The binder covers a largely helical surface of a DUF4145 domain-containing protein from Acetobacteraceae, where leucines, a tryptophan and a tyrosine lie among charged side chains and neighboring loops.

Target sequence: MTLHQAQDFQYDCPCCNAKYVTFGNVMVGEILNQKDIEQMKGKGIRNVSRESQAVATCKNPDCLKMVVFNIFQCTEPHESGPLHFSGSSWHIWKTAPASKKAQASKLLPTDVRQCMLDAEQTLIADVAPRIARSTFRTALDVATNEVLRQNPGCLGEKIPKNLSSRIDMLAKAGLLTTDLKDWAHGVRGITNEDVHTVEPVRKEEAQEIADITRLILTYLFELPERVKLAKAAADAKKAEGNG

Starting sequence of the 72-residue minibinder: MSPKEEAERLVGLMEQLLDYKKREGEEPSEEMKEFVREAARKVRKAIREGEDLEELVDEMYDVVDEFLDKFF

Predicted complex (target, then binder):
């Protein structure tokens, strides 16, 4: 097996999460006719003519880790891939280690799920803790508003504008447990209404609001939706059995 | 989110609740701790033995629901 040196290229690093970082010391392995076609088809990749692997080092001085790239060419390429080797461009379809992805349950309502994906991305990108705290708070703001809109019988008048009051209302209505409400009130990112604070947000504080957000969304949406789906499946089976 | 990742997340939620109780100054009961350990073992075994992970996720939602009912 012969390795071939290739030019530096830019790509998102799966180890340090730096965007569009330079990978250097690029070595490309044996070029093979396609063999991982089922996995590639599962990712929507078509018309693969050749594949190989490359190993390269992330040039971020705070990272410097080696990454393996699974690369391919198409039979009729219309776009260039990021890696250039032997007079051709190559696309990347998989890395080792794998890229981390923002994830959120499919049981969440679409708009809540999107907010949660955005919030989870801030942790993966390792952005400033203040930004992470703010995006998870936004997910909670959207989520608590959505639940209260779906349950108008819980409202005496209108949906409160502050998050703490919405959490109180949800707990009073039995839609959150007392323990979850108490936990939420102990989290600075939820109870702090002062937009002019200049105190640094610690990484632990951002993680704390992330943890309570994940749990609150599981309780408000995932568990009830799961019960609804189980009931619908049971009702469908009874209808079939009566046939 | 893959079924493996989802099952592991659901165990993580219960582990977060254990940690919350400890921070409140209340030592979680041995029953509560064992519940979470058994849930974690169930997920690890299912992954190791190649069981149906979609079904595992359904079961783990029931486990989380039971955990909250029993201890909260």
């Amino acid at each position: 097996m012969t390795l071939h040196q290739a030019q530096d290229f830019q790509y998102d690093c799966p180890c340090c999460n730096a965007k569009y970082v330079t990978f250097g010391n690029v070595m490309v392995g044996e070029i093979l006719n396609q063999k991982d076609i089922e996995q590639m088809k599962g990712k929507g990749i078509r018309n693969v003519s050749r594949e190989s692997q490359a190993v390269a080092t992330c040039k971020n001085p705070d990272c410097l880790k080696m990454v393996v790239f699974n690369i391919f060419q198409c039979t009729e390429p219309h776009e260039s891939g990021p890696l250039h080797f032997s007079g051709s461009s190559w696309h990347i379809w998989k890395t080792a280690p794998a890229s981390k992805k923002a994830q959120a349950s499919k049981l969440l309502p679409t708009d809540v799920r999107q907010c949660m994906l955005d919030a989870e991305q801030t942790l993966i990108a390792d952005v400033a803790p203040r930004i992470a705290r703010s995006t998870f708070r936004t997910a909670l703001d959207v989520a608590t508003n959505e639940v209260l809109r779906q349950n108008p019988g819980c409202l005496g008048e209108k949906i409160p504008k502050n998050l703490s009051s919405r959490i109180d209302m949800l707990a009073k209505a039995g839609l959150l447990t007392t323990d979850l409400k108490d936990w939420a009130h102990g989290v600075r990112g939820i109870t702090n209404e002062d937009v002019h604070t200049v105190e640094p947000v610690r990484k632990e504080e951002a993680q704390e609001i992330a943890d309570i957000t994940r749990l609150i969304l599981t309780y408000l949406f995932e568990l009830p939706e799961r019960v609804k789906l189980a009931k619908a499946a049971a009702d469908a089976k009874k209808a079939e059995g009566n046939g | 989110m893959s079924p493996k990742e989802e099952a592991e997340r659901l165990v993580g939620l219960m582990e977060q609740l254990l940690d919350y109780k400890k921070r409140e100054g209340e030592e979680p009961s041995e029953e509560m701790k064992e519940f979470v350990r058994e849930a974690a073992r169930k997920v690890r075994k299912a992954i190791r033995e190649g069981e149906d992970l979609e079904e595992l996720v359904d079961e783990m939602y029931d486990v989380v629901d039971e955990f909250l009912d029993k201890f909260f």

All structures, and all gains and losses described here, are computed rather than measured. Each round modifies the parent, meaning the best design so far.

In round 1, L17P/D62H is predicted to improve binding. In binder helix 1, proline keeps the leucine's contact with target W183 but not with L215. In helix 3, H62 gives up the aspartate's salt bridge to target R226, and binder D58 loses a backbone hydrogen bond to that arginine. Meanwhile, the binder's terminal F72 gains a backbone hydrogen bond to target T177 and packing against L180, which may outweigh these losses. Both substitutions are carried forward.

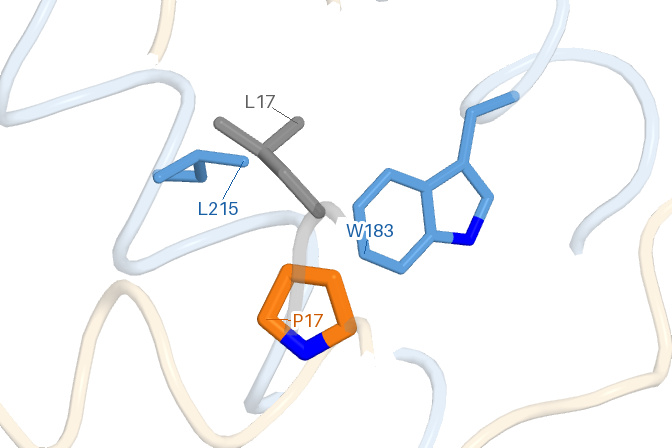
L17P beside target W183 and L215, with the old side chain gray, the new one orange and target residues blue. Here and below, any dashes link polar atoms that lie close in one sampled model; the discussion ignores those that don't recur across predictions.

In round 2, R9M/Q16L is predicted to destabilize the complex greatly. In the parent's helix 1, R9 forms a salt bridge with target E222, while Q16 rests against target D211 and hydrogen-bonds to R214. The variant cannot be placed reliably, plausibly because nonpolar side chains supply neither polar interaction.

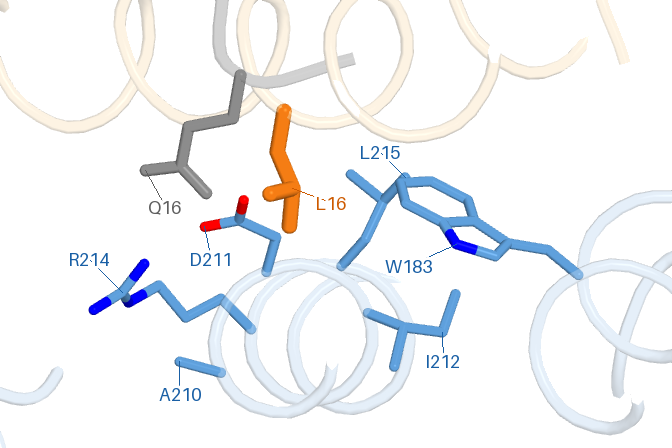
Q16L overlaid on the parent's pose, near target D211, R214 and L215.

Round 3, M1H/R23M/F71R, gives a much poorer predicted binder. Parent M1 lies against target Q103, F71 only grazes target D179, and R23 has no lasting partner. These modest contacts do not explain why no dependable binding mode emerges.

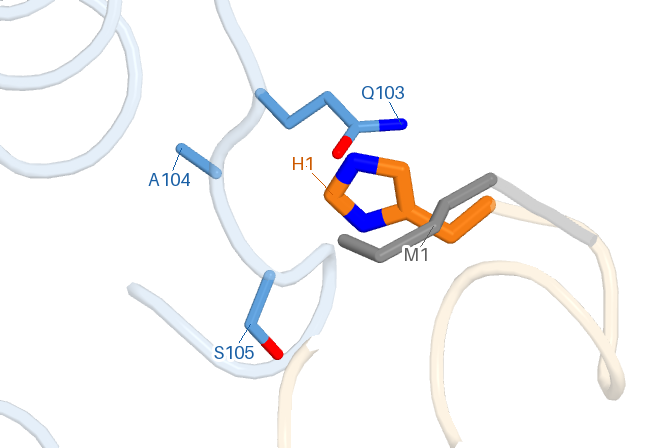
M1H superimposed on the parent's pose, beside target Q103, A104 and S105.

In round 4, P17L/G25N is strongly disfavored by the calculation. The restored leucine regains target L215, but binder Y20 loses target E208, and binder F72 loses target T177 and L180. Binder loop position 25 makes no persistent contact either way, suggesting that proline helps seat other parts of the interface, although G25N may also contribute.

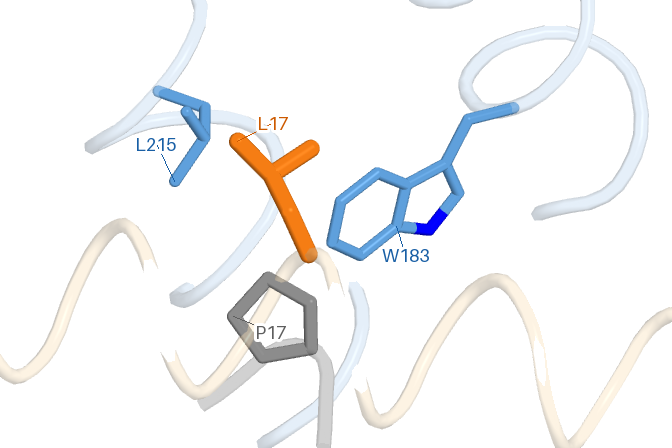
P17L with target W183 and L215.

The round 5 variant, R9Y/F72L, is predicted to bind far worse. Tyrosine lacks the charge that pairs with target E222, and leucine offers less surface than the ring that lies against target D179, L180 and W183. Either loss could account for the variant's uncertain placement.

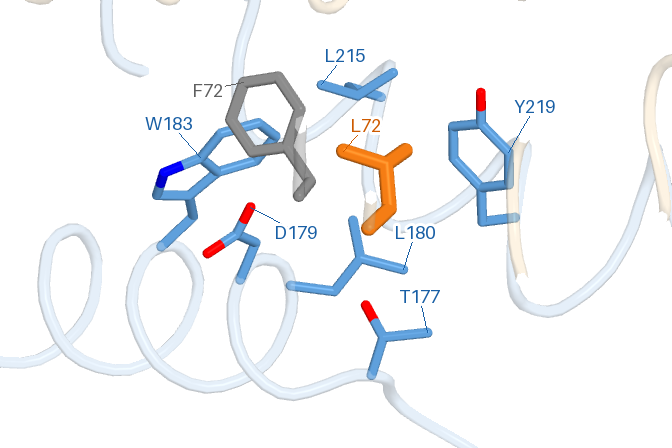
F72L among target T177, D179, L180 and W183.

In round 6, R23E/Y61H is predicted to impair binding severely. From helix 3, parent Y61 contacts target L107, E222 and R226 and hydrogen-bonds to E222. No convincing complex is obtained: histidine may be too short to do the same, though the charge reversal at binder position 23 could also matter.

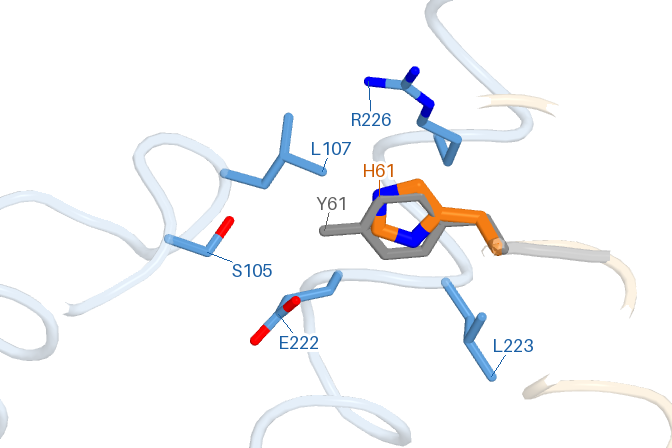
Y61H overlaid on the parent's pose, near target L107, E222 and R226.

Round 7 introduces E5H/R23V, which the calculation heavily disfavors. In helix 1, parent E5 hydrogen-bonds to target loop residue Q103, whereas R23 has no regular partner. The variant's orientation is unresolved, perhaps because histidine replaces the carboxylate poorly.

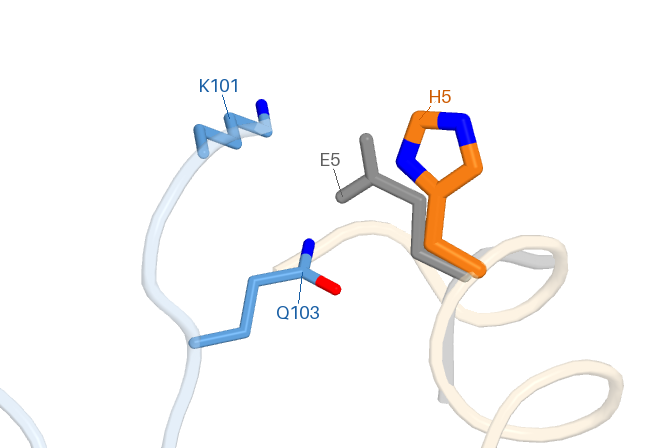
E5H placed on the parent's pose, beside target K101 and Q103.

In round 8, P17L/Y20I is predicted to destabilize the complex substantially. L17 again reaches target L215, I20 keeps target W183 while exchanging E208 for I212, and binder E24 gains packing and a hydrogen bond with W183. However, binder L13 loses target L215, and binder F72 loses target T177 and L180. As in round 4, leucine at position 17 appears to bring local packing at a cost elsewhere.

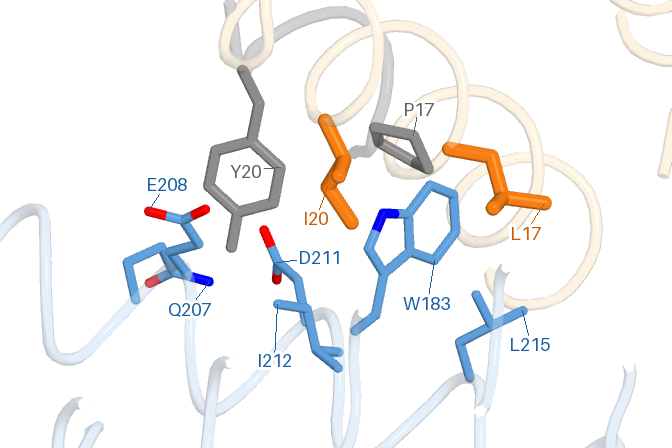
Y20I and P17L with target W183, E208, I212 and L215.

Round 9, Q16N/Y61L/F72Y, yields a far poorer predicted binder. Asparagine shortens the side chain that reaches target R214, leucine removes the hydroxyl available to target E222, and tyrosine adds a polar group near target L180. Without a trustworthy model of the complex, these effects cannot be separated.

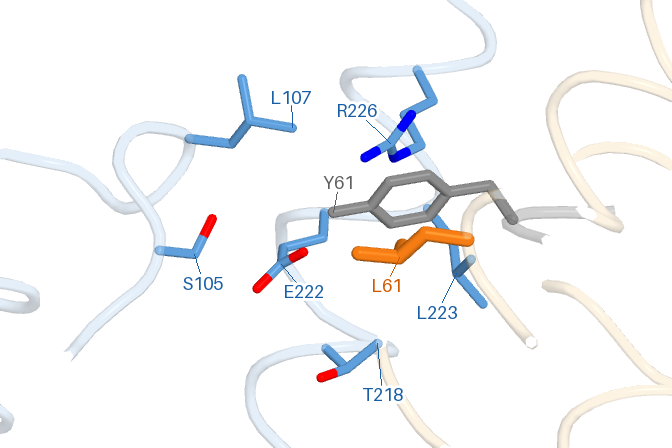
Y61L near target L107, E222 and R226.

In round 10, E5I/L68G/F72L is predicted to bind much worse. Parent L68, in helix 3, nestles against target L215 and Y219. Glycine removes that side chain and may loosen the helix, while the other substitutions alter the partners of target Q103 and W183. No well-defined arrangement results.

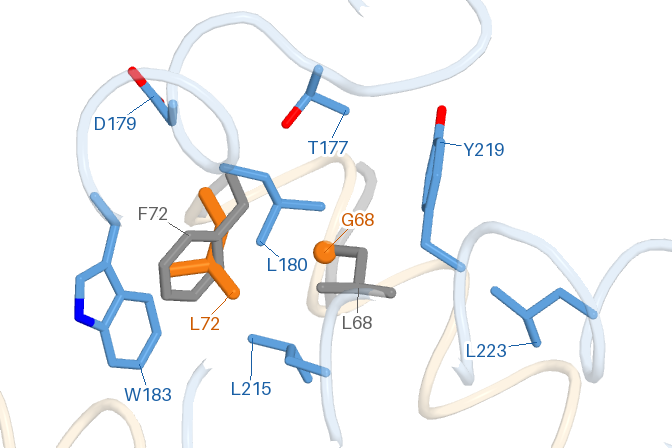
F72L and L68G overlaid on the parent's pose, with target L180, W183, L215 and Y219.

In round 11, Y20Q/L68F/F72I is predicted to impair binding sharply. It removes the aromatic rings that the parent sets against target W183 and adds a rigid one near target L215 and Y219. Lost packing or crowding could be responsible, but the modelled position is too uncertain to tell.

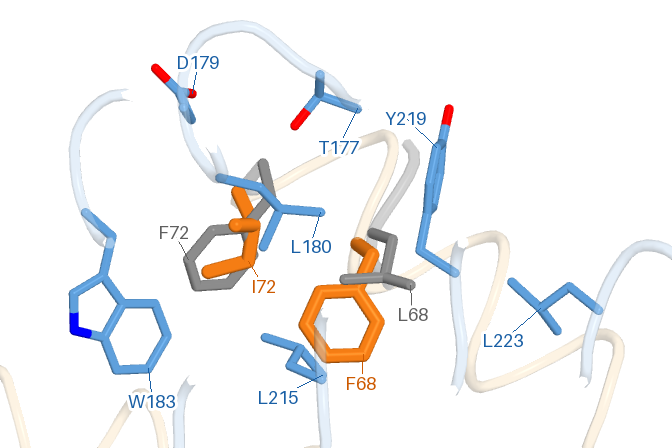
F72I and L68F superimposed on the parent's pose, near target L180, W183, L215 and Y219.

The round 12 pair, E6R/D58Y, is strongly disfavored by the calculation. In the parent, E6 brushes target S105 and D58 forms a salt bridge with target R226. The variant sits differently, with R6 meeting target Q207 and pairing with D211, and Y58 lying against target K100 and K101 and hydrogen-bonding to the latter's backbone. These contacts apparently fail to compensate for leaving the original arrangement.

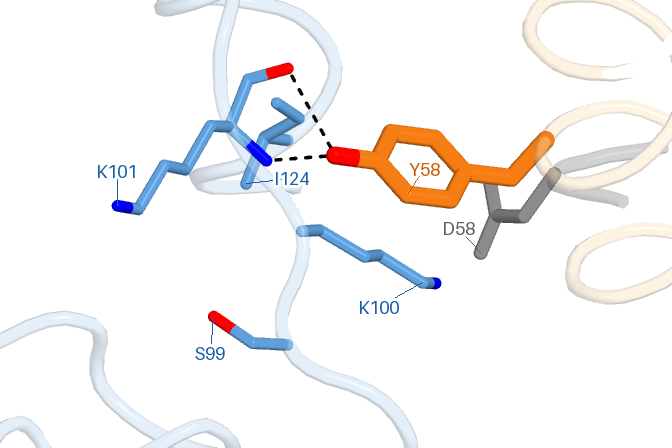
D58Y near target K100 and K101, with the old binder laid onto the new pose.

In round 13, R23K/D65E/L68M is predicted to stabilize the complex. M68 retains the leucine's contacts with target L215 and Y219 and also reaches L180. K23 skims target E208, which binder Y20 no longer contacts, and E65 only brushes target L223 and V227, whereas D65 packed against L223. Flexible methionine may fill this hydrophobic patch better, although its contribution is not isolated. All three substitutions enter the parent.

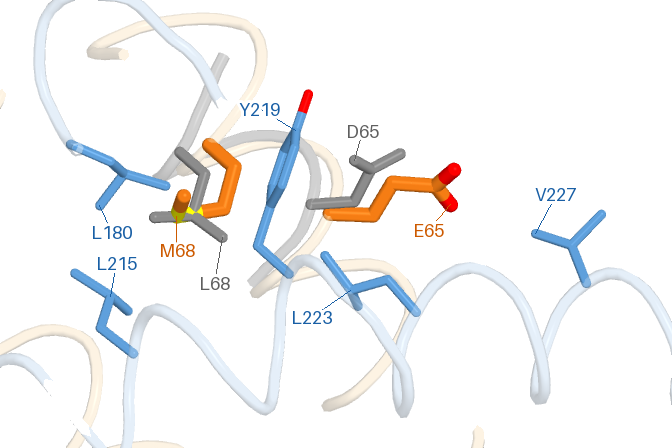
L68M and D65E with target L180, L215, Y219, L223 and V227.

In round 14, P17L/M68L is predicted to bind far worse. The binder shifts, with L17 touching target L215 instead of W183, and L68 keeping target Y219 but losing L180 and L215. This fits a role for both proline and methionine in seating the binder, without distinguishing between them.

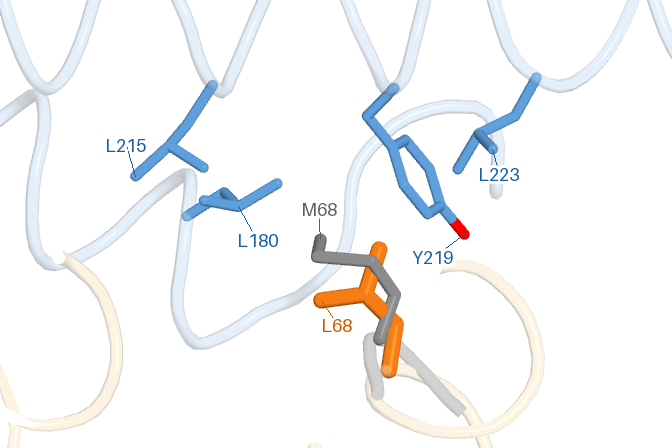
M68L among target L180, L215, Y219 and L223.

In round 15, R9Q/Y20R/E65D is predicted to destabilize the complex severely. Glutamine cannot preserve the salt bridge to target E222, arginine replaces the ring against target W183, and aspartate restores the shorter side chain near target L223. No reliable placement is found, more plausibly because of the first two changes, since earlier parents tolerate D65.

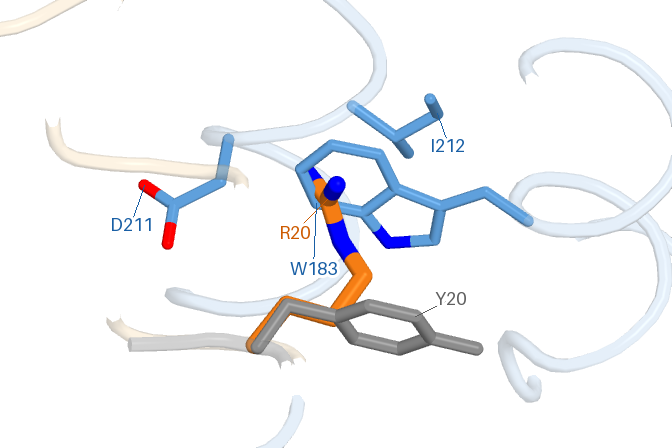
Y20R overlaid on the parent's pose, beside target W183, D211 and I212.

The best design is that of round 13, carrying L17P/R23K/D62H/D65E/L68M. It is a far better predicted binder than the starting design, and its interface is modelled with confidence.

Final sequence: MSPKEEAERLVGLMEQPLDYKKKEGEEPSEEMKEFVREAARKVRKAIREGEDLEELVDEMYHVVEEFMDKFF

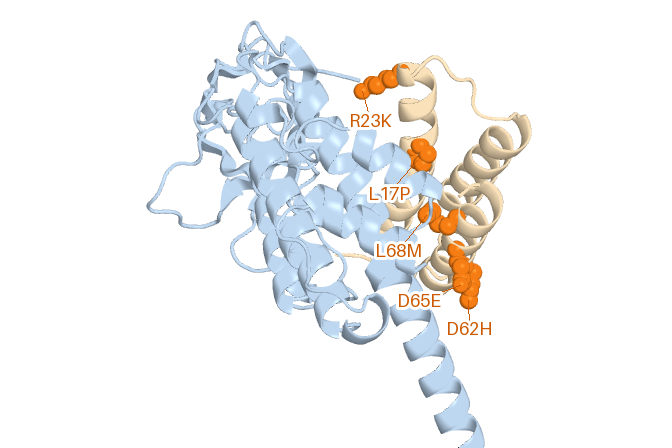
The final complex, with the target pale blue, the binder pale orange and side chains that differ from the start as orange spheres.

For this target, the predictions favor a hydrophobic center with polar anchors around it. Binder P17 and the aromatic Y20 and F72 meet target W183, and F72 also contacts target D179 and L215. Flexible M68 spans target L180, L215 and Y219, while the binder's aliphatic L13 and V64 cover target L215 and L223, respectively. Around them, the favored binder has an acid at position 5 for target K101 and Q103, arginine at 9 and tyrosine at 61 for target E222, glutamine at 16 against target D211, and an acid at 58 for target R226.

The calculation disfavors variants that restore leucine at binder position 17, remove the charge at 5, 9 or 58, replace the aromatic residues at 20, 61 or 72, or put glycine or phenylalanine at 68. Because every substitution is tested alongside others, these preferences for individual positions remain inferences.